# Fitting an antibody to a helix and strand of TonB

The site on this target, the energy transducer TonB from Prevotella histicola, poses a mixed chemical problem. A helix and a strand present hydrophobic side chains among polar ones, beside loops with exposed backbone and an acidic group. A binder must cover the greasy surface without stranding polar atoms that give up their water.

All structures and changes in binding here come from computation, not measurement.

Target sequence: MPSYRGGYTTFLHDFSTNFQYSNQIDNNIQTNIVVQYVINKKGRLVGARIFNKEDKDLSCFDKAVLEALEKVQNWTPGEYHHKKVNVIIKQTIQIDMH

Starting antibody Fv: VH: EVQLLESGGGLVQPGGSLRLSCAASGITLSSGLKMYWVRQAPGKGLEWIGSIYLNEGSKTYYADSAKGRFTISRDNSKNTLYLQMNSLRAEDTAVYYCARGTSRTPGGLDLWGQGTLVTVSS VL: DIQMTQSPSSLSASVGDRVTITCQASESINSLFLAWYQQKPGKAPKLLIYRASNLESGVPSRFSGSGSGTDFTLTISSLQPEDFATYYCQQRLIFADSPVTFGGGTKVEIK

Here is the predicted structure of the unmutated complex.
């Protein structure tokens, strides 16, 4: 599995500090957002998307989540049989704007 | 007028239990609000104790000092939030506030009750 | 665990003085979730500033907030008699389970 430099807690902290969202969050947002992305064999986060959602259907909140993910790049690649590989990650993030 | 009113404070011995109430008026405790319990020991600063997000599942969150001992709940029919405190210790002596969080003021608590005093003393 | 170090812990000032209170986070934080409160003796805290720099409704314009990263400031441009109180900063990260932490407070007293 790929690892984030400093561990998962550091990943969450970096994601939080890179998250930017304006006043469109006035409407009681607490969201379980399922994100999917690839950590490629060079350790880059690429292809971030909202699971089961087309680009045309992305909300402003969805876009803010993806933009924050794209800024969080301190990954090491995953290995399989001692070779660096591309790995798909799917995870739920619970964001609360209250 | 929108108001929160805490009650149920008092004197309790170490190891005892107490349930605080936070009655809301002028607002309905409904889906999408997040309510907070914050305490303040005499002469000291503010300490977050826990929160409840008032969705269908009413997810709760606790500070380490409260985990395993304190439980936040609500009764929609009474428009009231509760803090059940068990295994009380002297360091739990404080004024306890309930407060409202909204997405308009992210992370900011824009409405506070007057507080209720809990004294834990043998 | 992010800690908020507030300074000074207390200060004495006269009506009309400019007062500056600082809050320093142990790690870089998101200013979106940085708030300031005023608390008078025997009263609940009152929200003054949210998002590091936005004034809450009804708060006089002599109050202002600024900062980003680790360093945040509350400024009272011309202190008034009703401003003698204790001031607290507060932060959390964006997640539902993020701990909420307050600074230790700054007591502003009449000189």
């Amino acid at each position: 599995m790929p690892s984030y430099r400093g561990g998962y807690t550091t990943f969450l902290h970096d994601f939080s500090t890179n998250f930017q969202y304006s006043n469109q969050i006035d409407n009681n947002i607490q969201t379980n957002i399922v994100v999917q992305y690839v950590i490629n064999k060079k350790g880059r986060l690429v292809g971030a998307r909202i699971f089961n959602k087309e680009d045309k259907d992305l909300s402003c909140f969805d876009k803010a989540v993806l933009e924050a993910l794209e800024k969080v790049q301190n990954w090491t690649p995953g290995e399989y049989h001692h070779k660096k590989v591309n790995v798909i990650i799917k995870q739920t993030i619970q964001i609360d704007m209250h | 007028e929108v108001q929160l009113l805490e009650s149920g404070g008092g004197l309790v011995q170490p190891g005892g239990s107490l349930r605080l109430s936070c009655a809301a008026s002028g607002i309905t405790l409904s889906s999408g609000l997040k309510m907070y319990w914050v305490r303040q020991a005499p002469g000291k600063g503010l300490e977050w104790i826990g929160s409840i997000y008032l969705n269908e599942g009413s997810k709760t969150y606790y500070a380490d000092s409260a985990k395993g001992r304190f439980t936040i709940s609500r009764d929609n029919s009474k428009n009231t939030l509760y803090l059940q405190m068990n295994s009380l210790r002297a360091e739990d002596t404080a004024v306890y506030y309930c407060a409202r969080g909204t997405s308009r003021t992210p992370g900011g608590l824009d409405l506070w009750g007057q507080g209720t005093l809990v004294t834990v003393s043998s | 665990d992010i800690q908020m170090t507030q300074s000074p812990s207390s200060l004495s000032a006269s009506v009309g003085d400019r007062v500056t209170i600082t809050c320093q986070a142990s790690e870089s934080i998101n200013s979106l979730f940085l708030a300031w409160y005023q608390q008078k003796p025997g009263k609940a805290p009152k929200l003054l500033i949210y998002r590091a720099s936005n004034l809450e409704s009804g708060v006089p314009s002599r109050f202002s907030g600024s900062g980003s990263g680790t360093d945040f400031t509350l400024t009272i441009s011309s202190l008034q008699p009703e401003d003698f109180a204790t001031y607290y900063c507060q932060q959390r990260l964006i997640f539902a389970d993020s701990p909420v932490t307050f600074g230790g407070g700054t007591k502003v007293e009449i000189k």

Numbering is sequential along each chain, rather than following an antibody scheme. Binder residues carry VH or VL, and unprefixed residues are the target's. Each mutant is made from, and compared with, the working design, the best so far.

## 1. CDR-H3 and CDR-L3

Together, VH G101->R, VH S103->Y and VL L93->V are expected to lower affinity sharply. Originally, VH S103 hydrogen-bonds to the backbone of I25, N27 and N28, and VL L93 rests on H13 and S16. The larger VH side chains may crowd the site, but the mutant cannot be placed reliably.

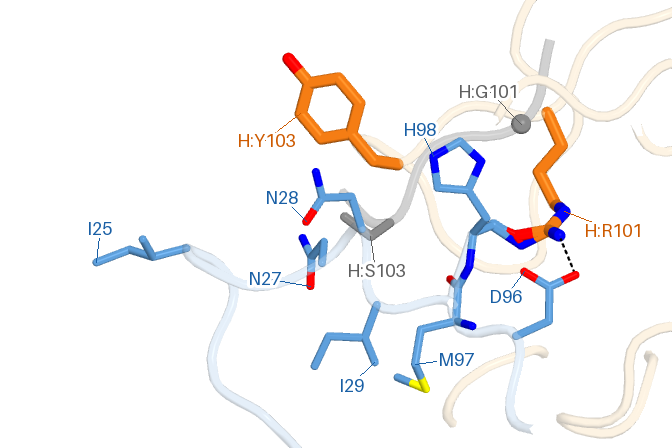
VH S103->Y and VH G101->R near I25, N27, N28 and H98, with old side chains gray, new ones orange and target residues blue. These views use one predicted model apiece and draw its polar contacts as dashes; only those that persist from model to model count as bonds in the text.

## 2. CDR-H1 and CDR-L3

Here VH G32->D with VL L93->W raises predicted binding. The tryptophan keeps leucine's contacts and extends along the helix to T9 and L12, plausibly burying more surface. The aspartate retains the backbone hydrogen bond to H98 and adds contact with N28. Both substitutions enter the working design.

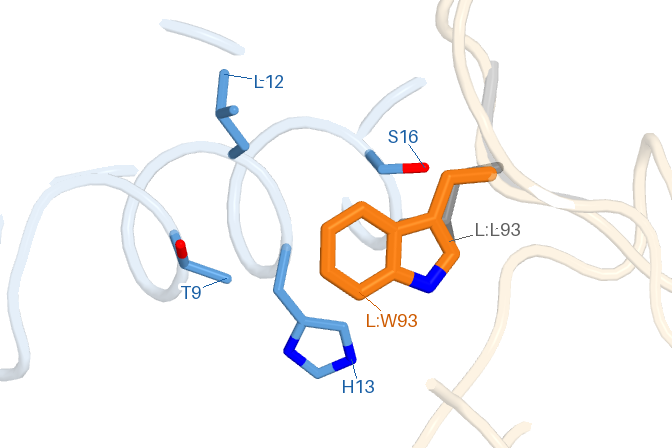
VL L93->W beside T9, L12, H13 and S16.

## 3. CDR-H1 and CDR-H3

With VH D32->Y and VH P106->V, the binder's modelled hold is weaker. Tyrosine makes the same contacts as aspartate, but valine only grazes M97, against which proline packs. Losing proline's rigid ring may also loosen the loop.

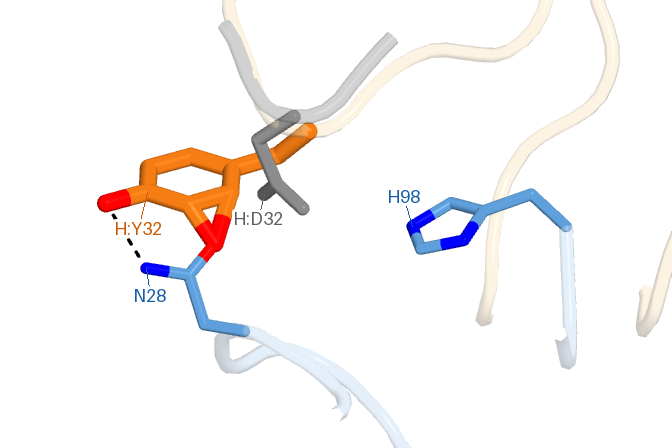
VH D32->Y beside N28 and H98.

## 4. CDR-L2 and CDR-L3

The model suggests that VL R51->F and VL R92->N leave affinity far lower. In the working design, VL R51 hydrogen-bonds to the S22 backbone, while VL R92 forms a salt bridge with D96 and bonds to the D96 and H98 backbone. No dependable complex emerges, perhaps because neither replacement offers arginine's charge or far-reaching hydrogen-bond donors.

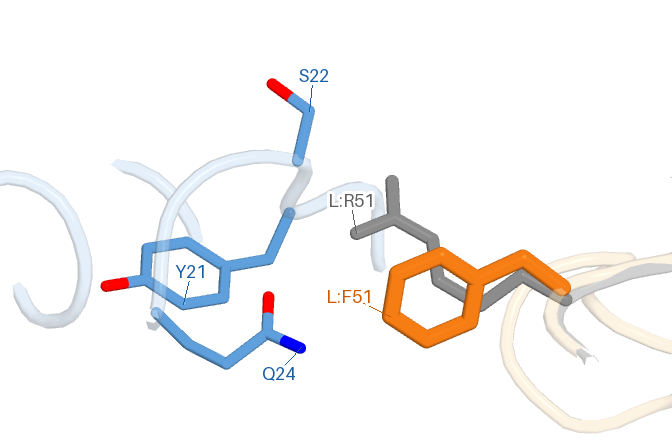
VL R51->F near Y21, S22 and Q24, laid onto the earlier design's pose.

## 5. CDR-H2 and CDR-L3

For VH Y53->H, VL I94->N and VL A96->L, the predicted verdict is a badly impaired binder. Asparagine gives up isoleucine's packing on F15, F19 and I95, putting a polar amide at a hydrophobic patch. Leucine touches Q94 but loses alanine's backbone pairing with it. Histidine's new hydrogen bond to H98 apparently cannot compensate.

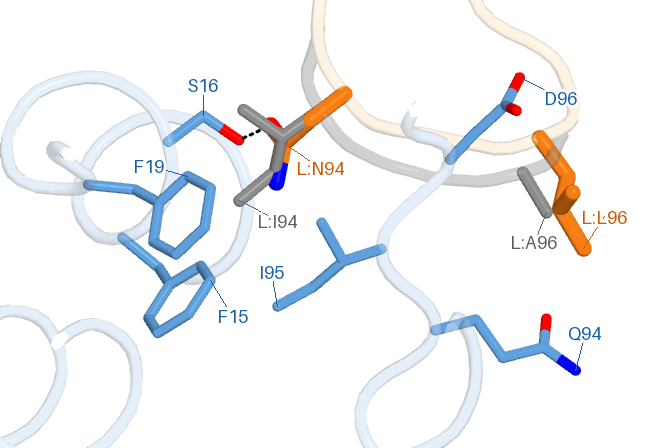
VL I94->N and VL A96->L near F15, F19, Q94 and I95.

## 6. CDR-H1, CDR-L1 and CDR-L3

VH K34->S, VL S28->Q and VL I94->Y are expected to cut affinity steeply. Serine cannot replace the lysine's salt bridge to D96, and tyrosine may be too large for the space isoleucine fills. The mutant's placement is uncertain, so both explanations are tentative.

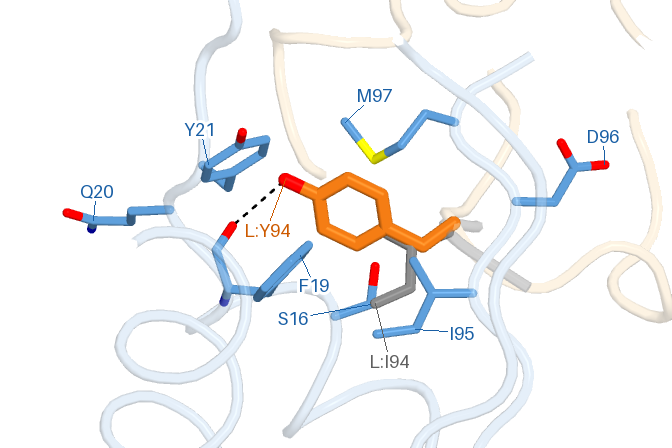
VL I94->Y near S16, F19, Y21 and I95.

## 7. CDR-L1 and CDR-L3

Here VL I29->Q with VL A96->H lowers computed binding. Glutamine, like isoleucine, only brushes the helix. Histidine leans on D96 but loses the backbone pairing with Q94. The binder shifts, and the hydrogen bonds from VL S28 to H13 and VL N30 to S16 disappear.

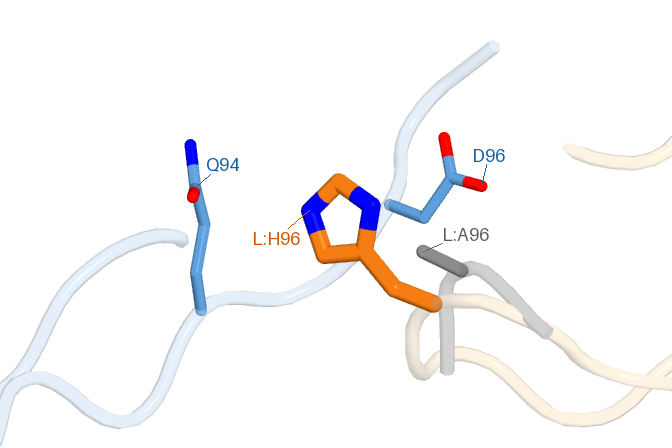
VL A96->H near Q94 and D96, with the old binder laid onto the new pose.

## 8. CDR-H3 and CDR-L1

In the VH S103->R, VH P106->L and VL S28->K mutant, the predicted grip weakens. Arginine trades contact with M97 for H98 and a hydrogen bond to the D26 backbone, while leucine and lysine preserve their predecessors' contacts. Elsewhere, VL R92 loses its salt bridge to D96, a possible cost.

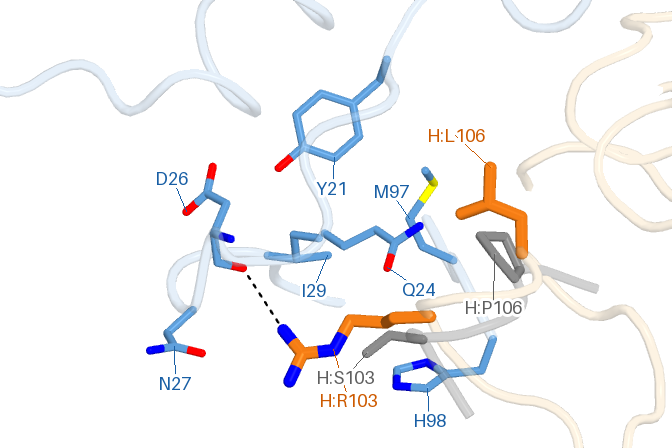
VH S103->R and VH P106->L near D26, M97 and H98.

## 9. CDR-H2 and CDR-L3

The model suggests that VH Y53->Q and VL I94->H leave affinity much reduced. Glutamine replaces a ring that rests on H98, and histidine's polar ring probably suits F15, F19 and I95 less than isoleucine does. The complex is too uncertain to give new contacts.

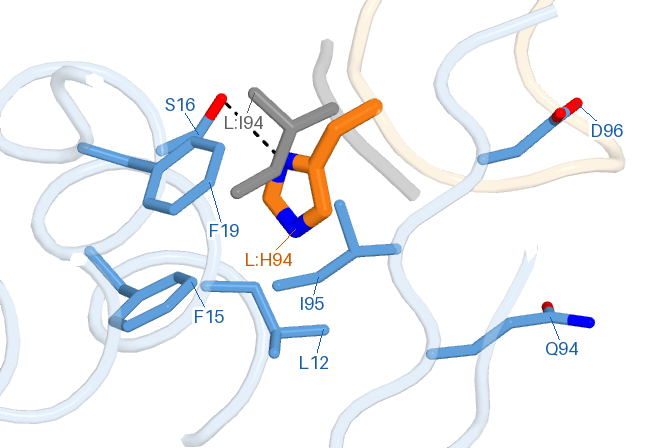
VL I94->H near F15, S16, F19 and I95.

## 10. CDR-H3, CDR-L1 and CDR-L3

VH G107->N, VL N30->I and VL F95->D yield a severely impaired binder in the prediction, with no trustworthy placement. VL F95 normally covers L12, F15, S16 and I93, where burying a charge would be costly. Isoleucine also lacks the amide with which VL N30 can bond to the S16 and F19 backbone.

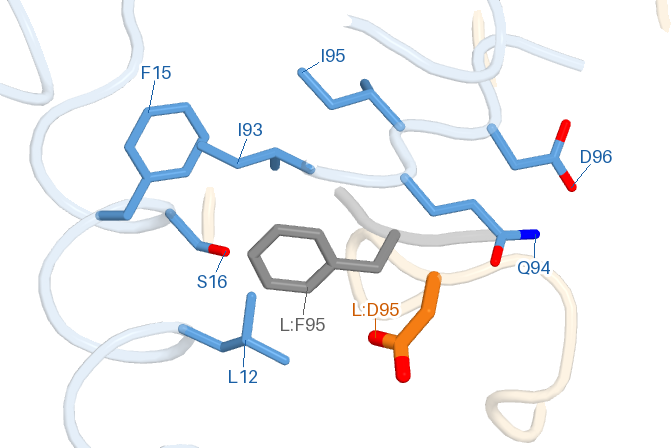
VL F95->D near L12, F15, S16 and I93.

## 11. CDR-L1 and CDR-L3

VL N30->L and VL W93->S are expected to lower affinity greatly. No reliable complex results, but both plausibly loosen contact with the helix: leucine's side chain cannot hydrogen-bond, and serine is too small to span T9 to S16.

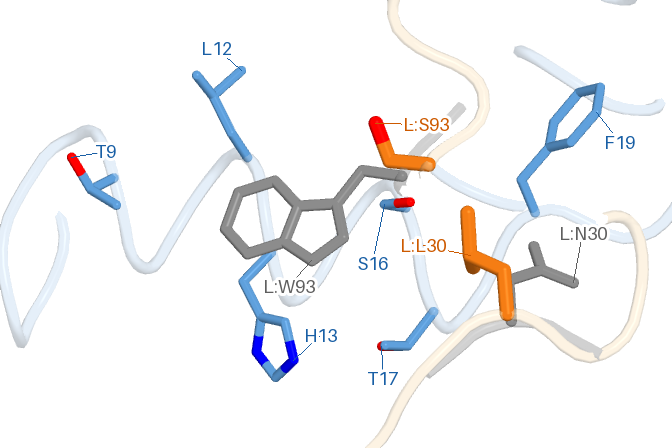
VL N30->L and VL W93->S near L12, H13, S16 and F19, laid onto the earlier design's pose.

## 12. CDR-L2 and CDR-L3

Here VL R51->K, VL F95->L and VL A96->Y lower predicted binding drastically. Lysine loses the bond to S22, and leucine keeps only L12 among phenylalanine's partners. Tyrosine preserves the backbone pairing with Q94 and adds contacts there and at D96, apparently too little to offset the losses.

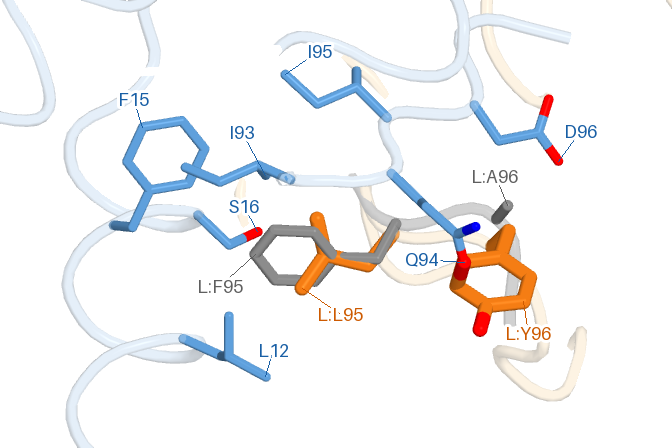
VL F95->L and VL A96->Y near L12, F15, I93 and Q94.

## 13. CDR-H1 and CDR-L3

With VH D32->G, VH L33->K and VL R92->K, the modelled hold is about unchanged. Glycine keeps the backbone bond to H98, and VH 33 remains peripheral. The VL lysine still bonds to the D96 backbone but loses the salt bridge, which therefore seems dispensable in this combination. The working design stays as it is.

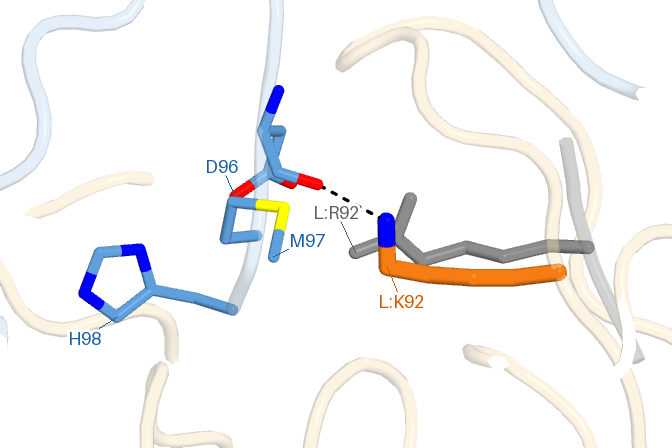
VL R92->K beside D96, M97 and H98.

## 14. CDR-L1 and CDR-L3

The model suggests that VL N30->L and VL I94->V leave affinity far below the working design's. Leucine touches Q20 instead of bonding to the S16 and F19 backbone. The binder shifts, and valine meets I25 rather than F15, F19 and I95, though its backbone still pairs with D96.

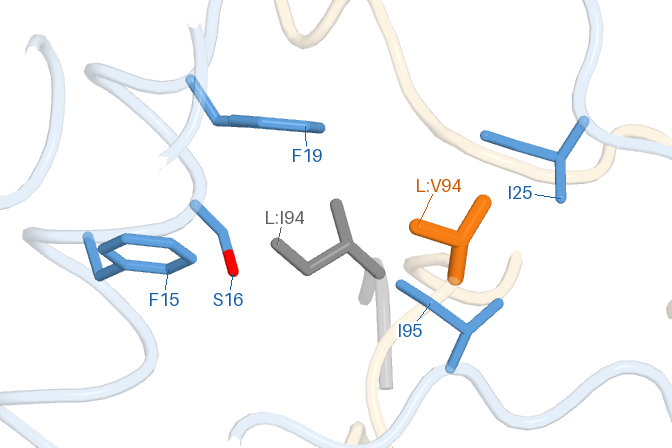
VL I94->V near F15, F19, I25 and I95.

## 15. CDR-H3 and CDR-L1

For VH R104->Q with VL N30->L, the computed verdict is a heavily impaired binder, with no dependable placement. VH R104 has no steady target contact to lose, so suspicion falls on the missing asparagine. Every mutant replacing VL N30 fares very poorly, although none changes it alone.

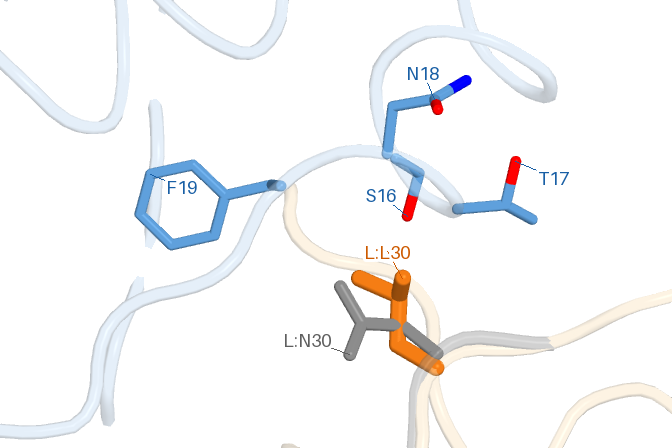
VL N30->L near S16, T17, N18 and F19, laid onto the earlier design's pose.

## 16. CDR-L3

VL I94->L and VL F95->V are expected to lower affinity. Leucine reproduces isoleucine's contacts, whereas valine reaches L12 and F15 but no longer S16 or I93. The smaller side chain at VL 95 probably underfills the space between helix and strand.

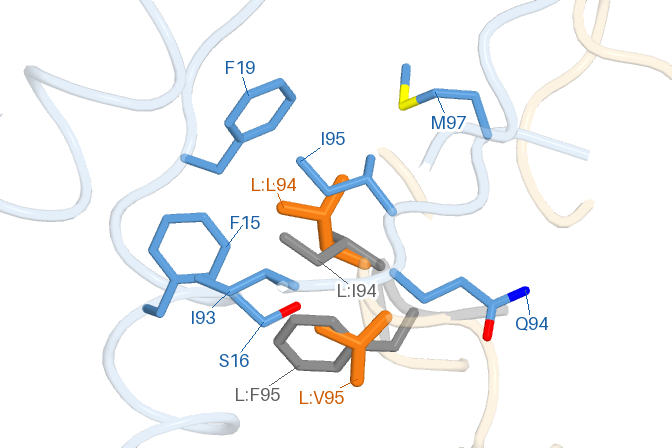
VL I94->L and VL F95->V near F15, F19, I93 and I95.

## 17. CDR-H2 and CDR-L3

Here VH Y53->L with VL I94->V raises predicted binding. Leucine keeps contact with H98 and adds Q30, valine retains all of isoleucine's contacts, and VH G107 gains a backbone pairing with H98. Valine can thus fit, which points toward VL N30->L as the trouble in mutant 14. Both substitutions join the working design.

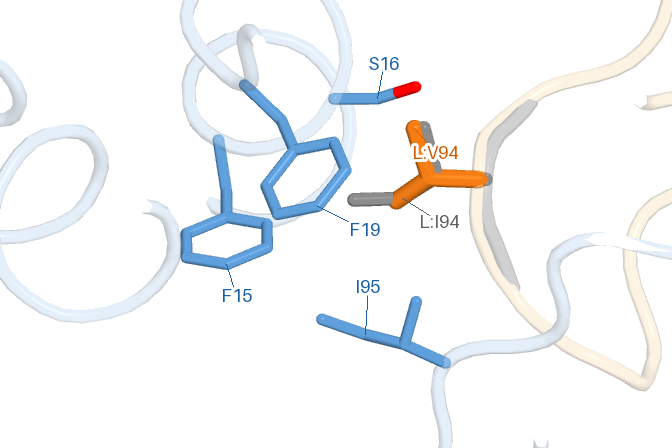
VL I94->V beside F15, S16, F19 and I95.

## 18. CDR-H2, CDR-H3 and CDR-L1

With VH S58->G, VH T102->V and VL I29->V, the modelled hold is stronger. Before and after, these positions at most graze the target, so their contacts do not explain the gain. All three are carried forward.

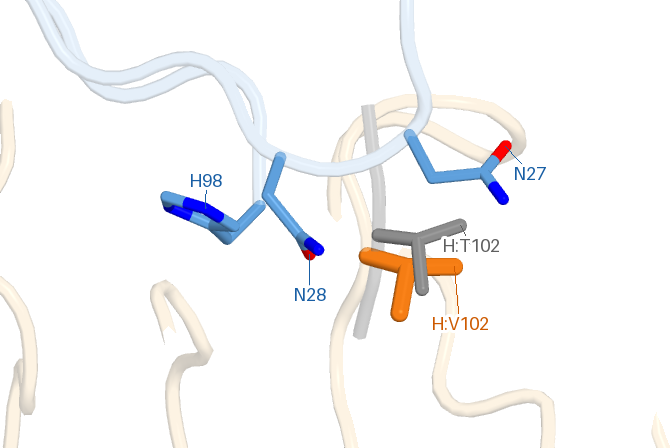
VH T102->V near N27, N28 and H98.

## What this target wants

Mutant 18 is the best design overall, predicted to bind far better than the start, with a confidently modelled interface. It carries VH G32->D, VH Y53->L, VH S58->G, VH T102->V, VL I29->V, VL L93->W and VL I94->V.

Final design: VH: EVQLLESGGGLVQPGGSLRLSCAASGITLSSDLKMYWVRQAPGKGLEWIGSILLNEGGKTYYADSAKGRFTISRDNSKNTLYLQMNSLRAEDTAVYYCARGVSRTPGGLDLWGQGTLVTVSS VL: DIQMTQSPSSLSASVGDRVTITCQASESVNSLFLAWYQQKPGKAPKLLIYRASNLESGVPSRFSGSGSGTDFTLTISSLQPEDFATYYCQQRWVFADSPVTFGGGTKVEIK

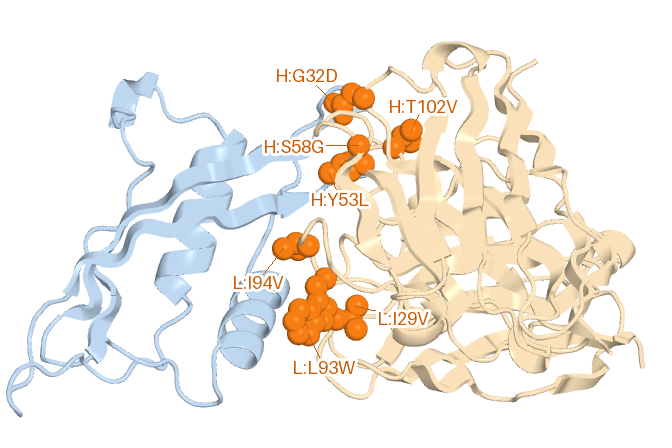
The final complex, with the target pale blue, the binder pale orange and side chains that differ from the start as orange spheres.

Because substitutions come in groups, individual preferences remain inferences. The predictions favor a hydrophobic CDR-L3: tryptophan at VL 93 along the helix, a compact aliphatic residue at VL 94 against F15, F19 and I95, and phenylalanine at VL 95 bridging L12, F15 and I93. Alanine at VL 96 accommodates backbone pairing with Q94.

Around this core, they favor asparagine at VL 30 for the S16 and F19 backbone, and positive side chains at VH 34 and VL 92 near D96. VH P106, VL L32 and VL F33 cover M97, while VH L53 rests on H98.

They disfavor polar or charged residues at VL 94 and VL 95, shrinking VL 93 or VL 95, replacing VL N30 with a hydrophobic residue, and adding bulk at VH 103 or VL 96.